# Editing a minibinder against a TfoX N-terminal domain-containing protein

Our target was a TfoX N-terminal domain-containing protein from Pseudomonadota.

Target sequence: MPRRNEFLALVLDLMAALGVISSRAMFGGHGLYCNGLFIAIVTGDKLYFKADAQSQPRFESAGLQRFQYTARGKPVQLMYYAAPAEVYESPQAMAEWGQLALAAAVRARRPARKKLN

Starting binder sequence: QPFYSQKDLDKVLERLKAISQFFKSDKQMLRIAKRILQDPEFQKIKESLSPSQFADYVMDNYILD

Every structure and binding outcome you will meet here was computed, and none was measured.

## 1. L64N

Let's begin in the loop at the binder's tail, where L64N was predicted to strengthen binding. Leu64 had rested against the target's Tyr33, Leu37 and Phe38. Asparagine kept the Leu37 contact and added a hydrogen bond to the backbone of Phe38. That polar link plausibly outweighed the lost packing, which included the contact of binder Met59 with target Leu78. This design became the incumbent, the best so far and the base for further edits.

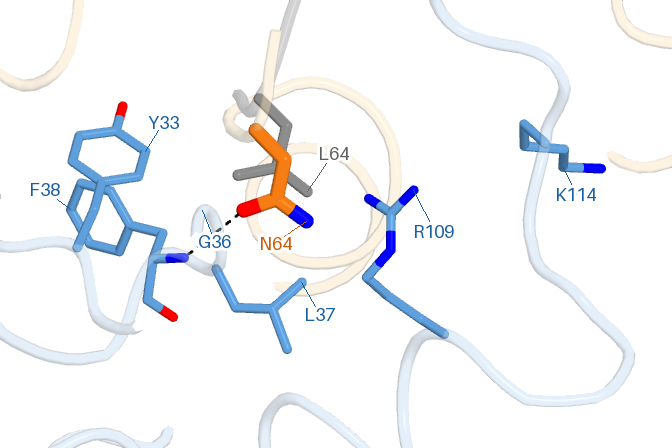
L64N beside target Tyr33, Leu37 and Phe38, with the old side chain gray, the new one orange and the target's residues blue. Dashes in these pictures mark polar contacts in a single prediction; the text follows the consensus of the predictions, so the two can differ.

## 2. S52N

With S52N in the binder's fourth helix, the complex was expected to be less stable. Asparagine, like serine, touched target Gln77 and hydrogen-bonded to its backbone, so the local contacts offered no explanation. Farther away, binder Gln21 gained contact with target Tyr69, while the backbone of binder Glu14 lost its bond to target Arg72. Ser52 stayed.

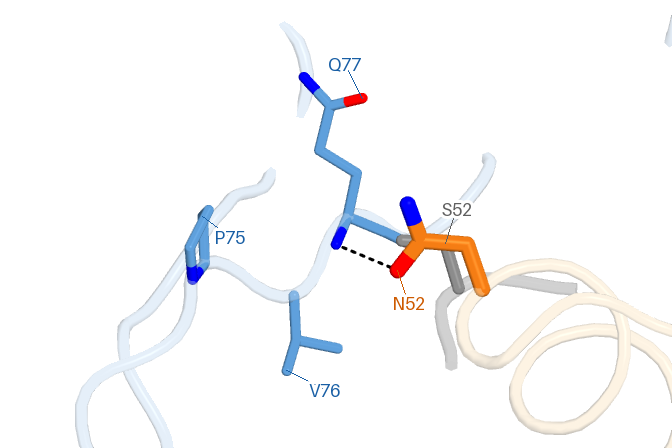
S52N with target Pro75, Val76 and Gln77.

## 3. A55E and D56H

The binder with A55E and D56H, both in the fourth helix, was a far weaker predicted hit than the incumbent. Ala55 had grazed target Val76 and Leu78, while Asp56 had lain against target Leu78 and Met79, bonding to the latter's backbone. The variant could not be placed reliably. A charged glutamate may have suited that greasy surface poorly, but we cannot separate its effect from the histidine's. Neither edit was kept.

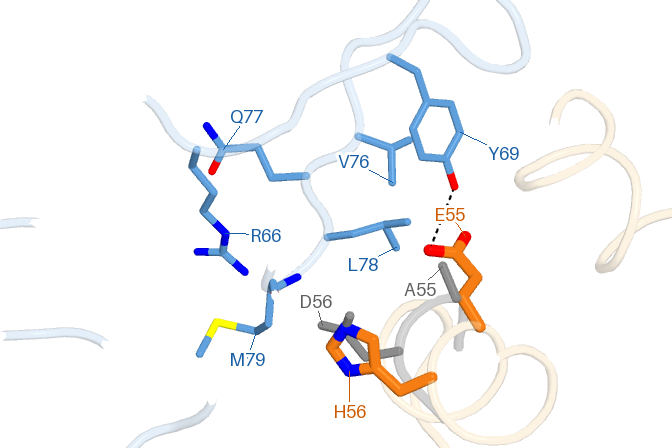
A55E and D56H near target Arg66, Val76, Leu78 and Met79.

## 4. E14D

E14D, in the first helix, left predicted binding essentially unchanged. Either acid formed a salt bridge with target Arg72, and in both cases the binder's backbone hydrogen-bonded to that arginine. Binder Met59 also regained its contact with target Leu78. The shorter side chain apparently did the same job, and the incumbent kept Glu14.

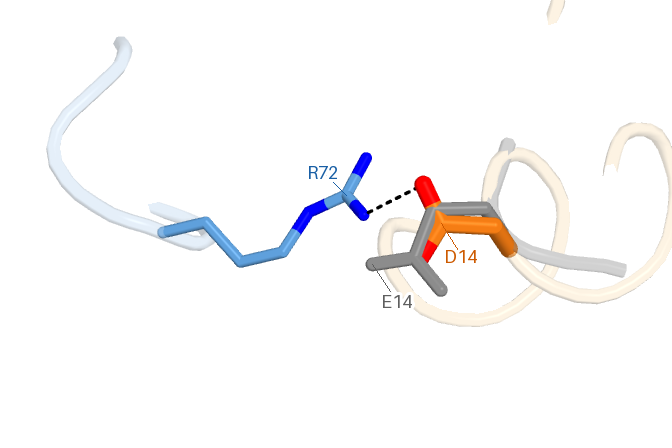
E14D next to target Arg72.

## 5. N64Y

Back at the tail, N64Y gave a modelled complex about as stable as before. Tyrosine preserved the hydrogen bond to the backbone of target Phe38 and spread across target Tyr33, Leu37 and Phe38, as leucine once had. Notice what asparagine and tyrosine shared and leucine lacked: the hydrogen bond, which suggests that it mattered more than the extra packing. Asn64 remained.

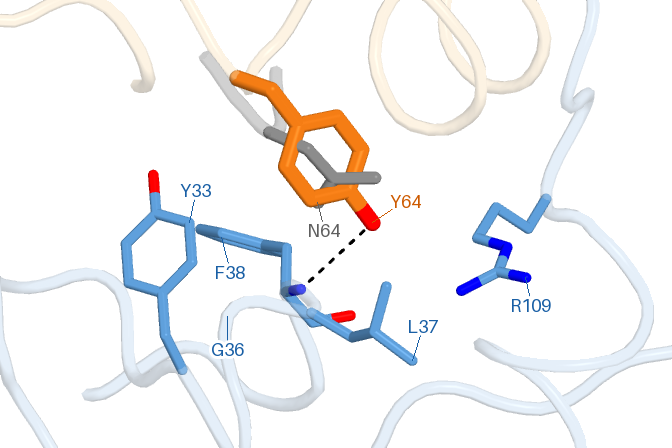
N64Y among target Tyr33, Gly36, Leu37 and Phe38.

## 6. Y62I

The binder carrying Y62I, in the same loop, was computed to be a weaker hit than the incumbent. Neither side chain made a lasting contact with the target, yet the binder shifted. Its Glu14, Ala18 and Gln21 lost backbone hydrogen bonds to target Arg72, Tyr69 and Phe27, respectively, although its Ile19 and Phe22 found new contacts. Tyr62 may have supported the binder's own shape, and it was retained.

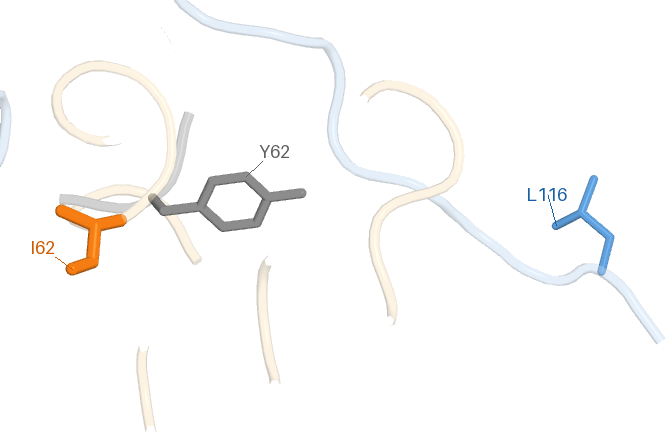
Y62I shown with target Leu116.

## 7. A55G

A55G, in the fourth helix, strengthened predicted binding. Alanine had brushed target Val76 and Leu78, whereas glycine brushed only Leu78, and elsewhere binder Phe23 settled against target Phe27. Glycine usually costs a helix some stability, so why might it have helped? Perhaps removing the methyl group eased the fit, though these light contacts did not establish that. Gly55 joined Asn64 in the new incumbent.

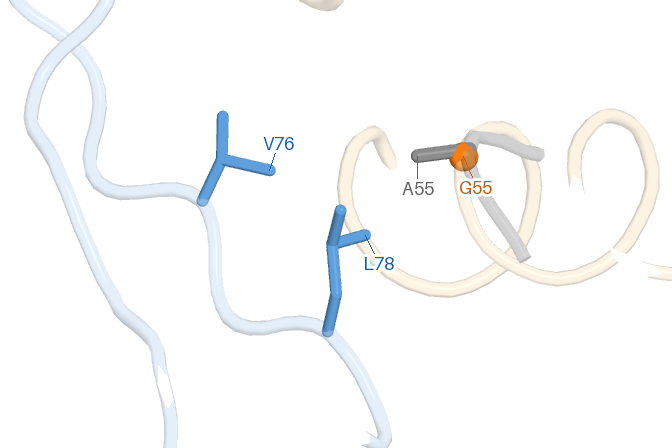
A55G opposite target Val76 and Leu78.

## 8. Q21S and M59E

Once the binder acquired Q21S in the first helix and M59E in the fourth, the complex was predicted to be far less stable. Gln21 had paired its backbone with those of target Phe27 and Gly28, and Met59 had nestled against target Phe38 and Tyr80. No trustworthy arrangement emerged for the variant. Burying a charge beside aromatic rings could well have been costly, but this trial did not isolate M59E. Both edits were dropped.

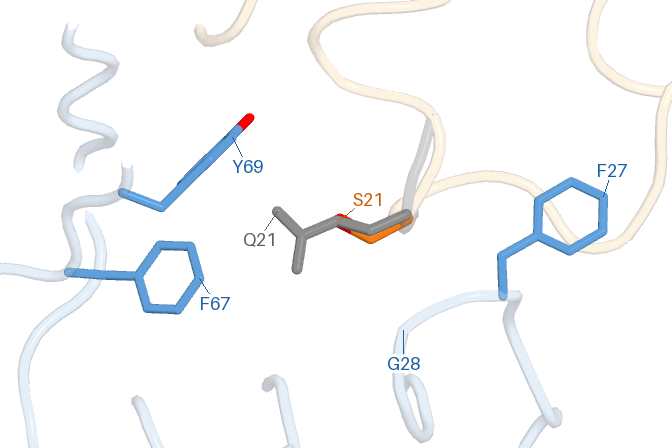
Q21S near target Phe27, Gly28, Phe67 and Tyr69, with the variant laid onto the earlier design's pose.

## 9. F23Y

F23Y, in the loop after the first helix, sharply weakened predicted binding. Phe23 had both leaned on target Phe27 and shared a backbone-to-backbone hydrogen bond with it, whereas tyrosine hardly reached it. Binder Gln21 lost its backbone bond to target Gly28, though it and binder Ile19 gained some packing. The added hydroxyl seems to have disturbed the pairing of the two backbones. The incumbent kept Phe23.

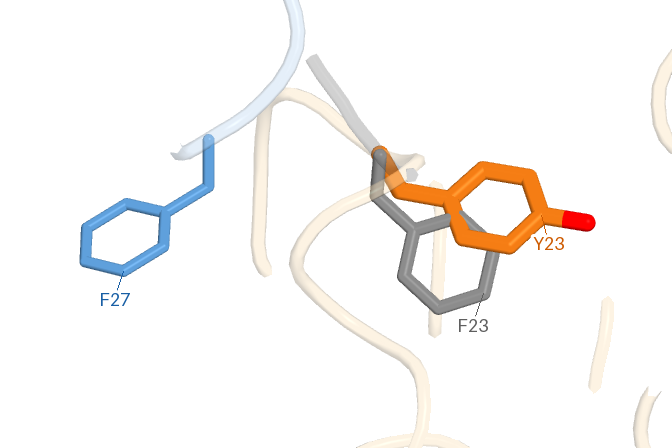
F23Y alongside target Phe27.

## 10. S52H

With S52H in the fourth helix, the binder was modelled as a much weaker hit than the incumbent. Histidine retained serine's hydrogen bond to the backbone of target Gln77 and added packing against target Val76 and Gln77. Binder Gln21 also reached target Tyr69, but binder Phe23 and Met59 lost their packing with target Phe27 and Tyr80, respectively. Extra bulk here may have compromised the fit elsewhere, and the edit was discarded.

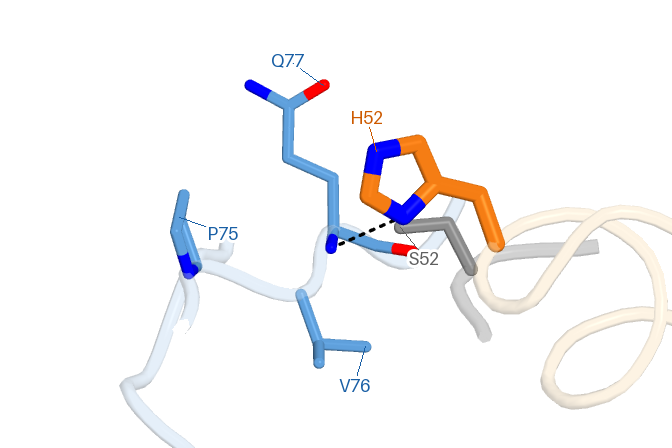
S52H by target Pro75, Val76 and Gln77.

## 11. D56N

D56N, a turn farther along that helix, made no appreciable difference to computed binding. Asparagine reproduced aspartate's contacts with target Leu78 and Met79, including the hydrogen bond to the Met79 backbone. We can infer that shape and hydrogen bonding counted for more here than the negative charge. Asp56 stayed in place.

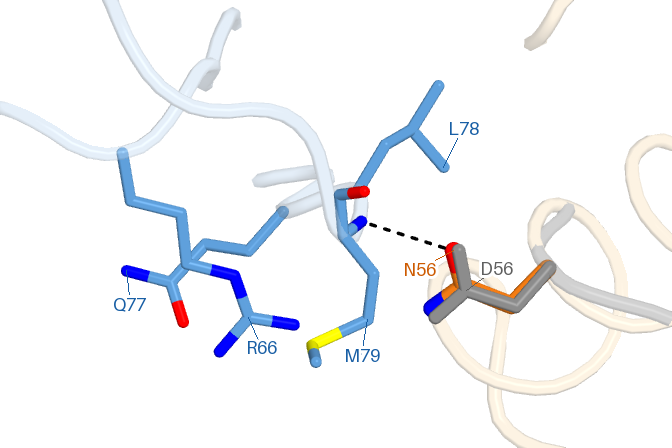
D56N with target Arg66, Gln77, Leu78 and Met79.

## 12. I19M

With I19M in the first helix, the complex was expected to be more stable. Isoleucine had only skimmed target Tyr69, while methionine lay against it, probably helped by its longer, unbranched side chain. Binder Gln21 also gained contact with that tyrosine, as did binder Pro51 with target Val76. In exchange, binder Ala18 lost its backbone bond to target Tyr69, and binder Phe22 and Phe23 gave up some packing. Met19 was carried forward.

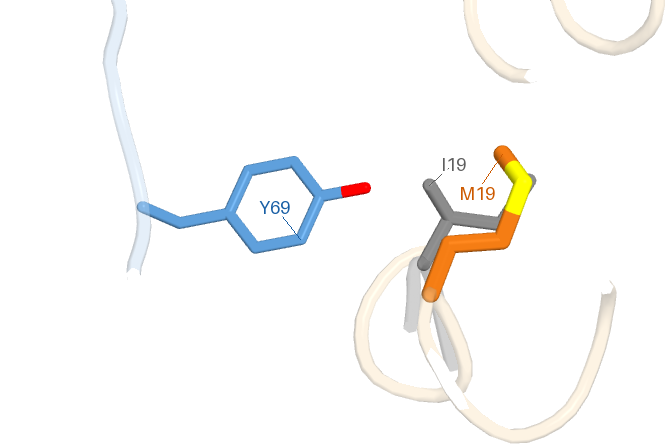
I19M beside target Tyr69.

## 13. Q21S and S52A

The binder with Q21S in the first helix and S52A in the fourth was a far weaker predicted hit than the incumbent. Ser21 kept the backbone bond to target Gly28 but lost glutamine's contact with target Tyr69. Ala52, having no hydroxyl, lost the bond to the backbone of target Gln77. A salt bridge between binder Asp65 and target Arg24 also disappeared. Either edit, or both, could have been responsible, and neither was adopted.

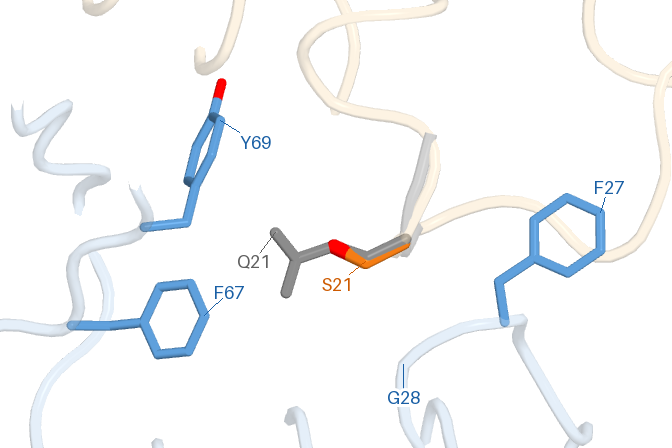
Q21S among target Phe27, Gly28, Phe67 and Tyr69.

## 14. S25E

S25E, in the loop following the first helix, left modelled binding about where it was. Serine had made only glancing contact with target Phe27, and glutamate found no consistent partner, although binder Phe22 recovered its contact with target Met26. This position seemed peripheral enough to tolerate a charge. The incumbent retained Ser25.

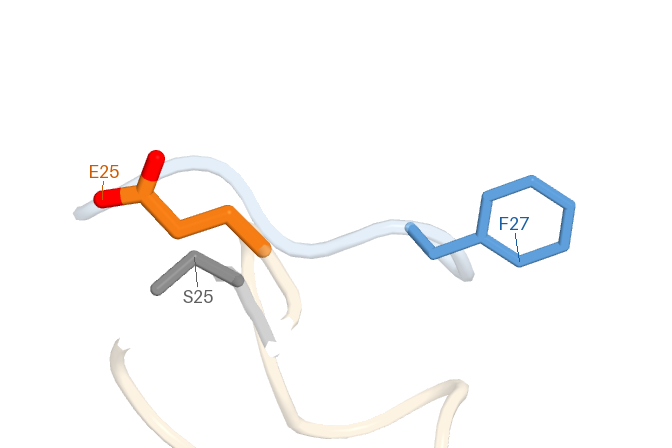
S25E shown with target Phe27.

## 15. K24Y and I63F

When the binder acquired K24Y in that same loop and I63F in the tail, the predicted complex became more stable. Lys24 had lightly touched target Ala25, Met26 and Phe27, whereas tyrosine rested against the target's Arg24, replacing a positive charge near that arginine with a ring. Phe63 preserved isoleucine's backbone bond to target Tyr33 and its contact with target Phe38.

Elsewhere, binder Phe23 and Asp65 gained packing with target Phe27 and Gly36, respectively, while binder Met59 left target Tyr80. Relief of charge repulsion is a reasonable guess, but the credit belongs to the pair, and both edits entered the incumbent.

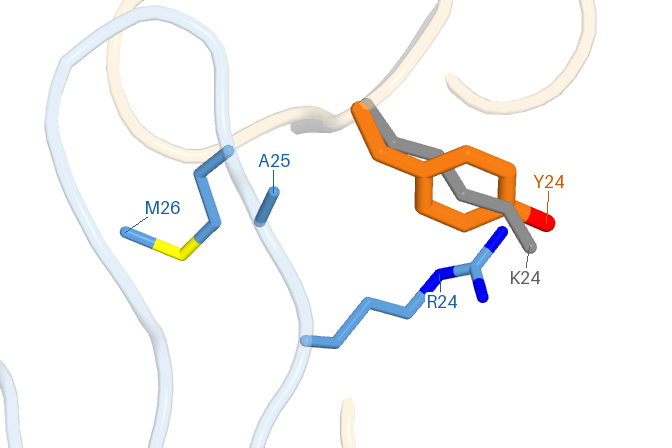
K24Y near target Arg24, Ala25 and Met26.

## 16. S52M

The binder bearing S52M, in the fourth helix, was computed to be a much weaker hit than the incumbent. Serine had hydrogen-bonded to the backbone of target Gln77, and with methionine the binder had no dependable placement. A long, nonpolar side chain probably both forfeited that bond and crowded the site. Ser52 was kept.

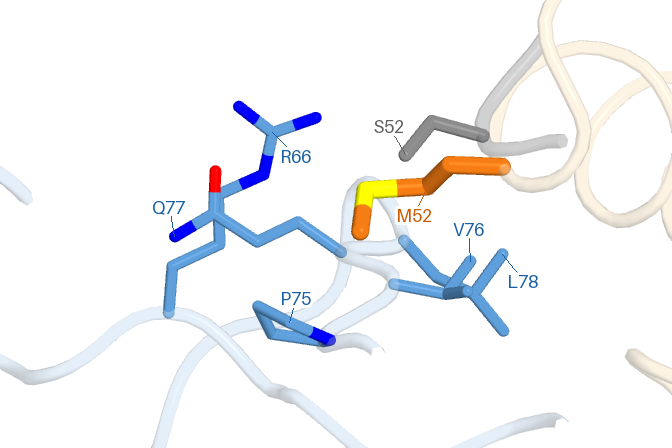
S52M near target Val76, Gln77 and Leu78, with the variant superimposed on the earlier design's pose.

## 17. F22Y

F22Y, in the first helix, was predicted to weaken binding greatly. Phe22 had sat among target Met26, Ile41, Phe67, Tyr69 and Leu78, and of these tyrosine kept only Tyr69. Binder Glu14, Gln21 and Phe23 lost backbone hydrogen bonds as well, though binder Met59 regained target Tyr80. The likely reading is that this hydrophobic pocket could not accommodate a hydroxyl. The incumbent stood.

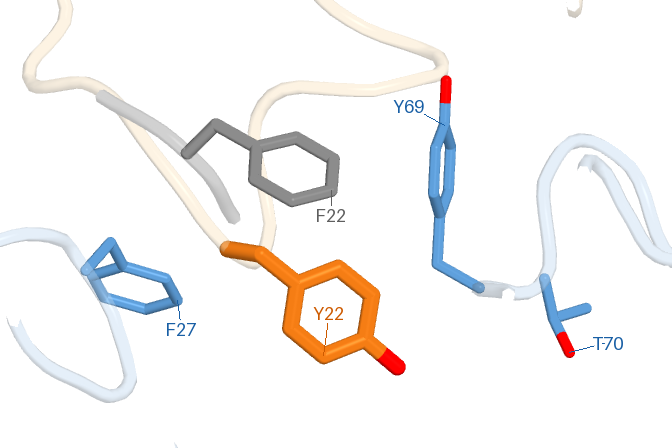
F22Y with target Phe27, Tyr69 and Thr70, the old binder laid onto the new pose.

## The resulting design and what the target wants

The best design overall was the one from trial 15. It carried I19M, K24Y, A55G, I63F and L64N, and was predicted to bind far better than the start, with a confidently modelled interface.

Final binder sequence: QPFYSQKDLDKVLERLKAMSQFFYSDKQMLRIAKRILQDPEFQKIKESLSPSQFGDYVMDNYFND

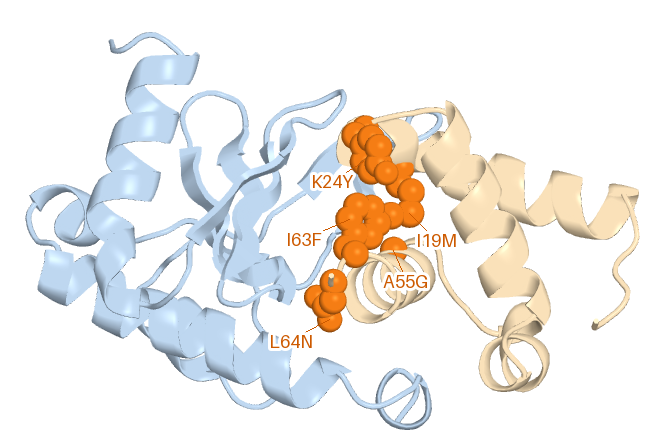
The whole final complex, with the target pale blue, the binder pale orange and the side chains that differ from the start as orange spheres.

So what should you take away? Around the end of the binder's first helix, the predictions favored phenylalanine at position 22 to fill the target's hydrophobic pocket, and Gln21 and Phe23 to pair with the target's backbone at Phe27 and Gly28. They also favored a flexible methionine at position 19, reaching target Tyr69.

Along the binder's fourth helix, they favored small residues facing the target's stretch from Val76 to Leu78: a hydrogen-bonding serine at 52 and glycine at 55. Position 56 accepted either aspartate or asparagine for bonding to the backbone of target Met79. Binder Met59 supplied hydrophobic contact with target Phe38, and binder Asp60 a salt bridge with target Lys50, although neither was tested on its own.

In the binder's loops, the predictions favored a side chain at 64 that could hydrogen-bond to the backbone of target Phe38, along with aromatic residues at 24 and 63, which were tested only together.

As for what to avoid, they argued against a hydroxyl on binder Phe22 or Phe23, and against larger residues at 52. The paired edits that put glutamate at 55 or 59, beside hydrophobic target residues, also fared badly. And they suggested care even with binder Tyr62, whose replacement by isoleucine weakened predicted binding although it had no lasting contact with the target.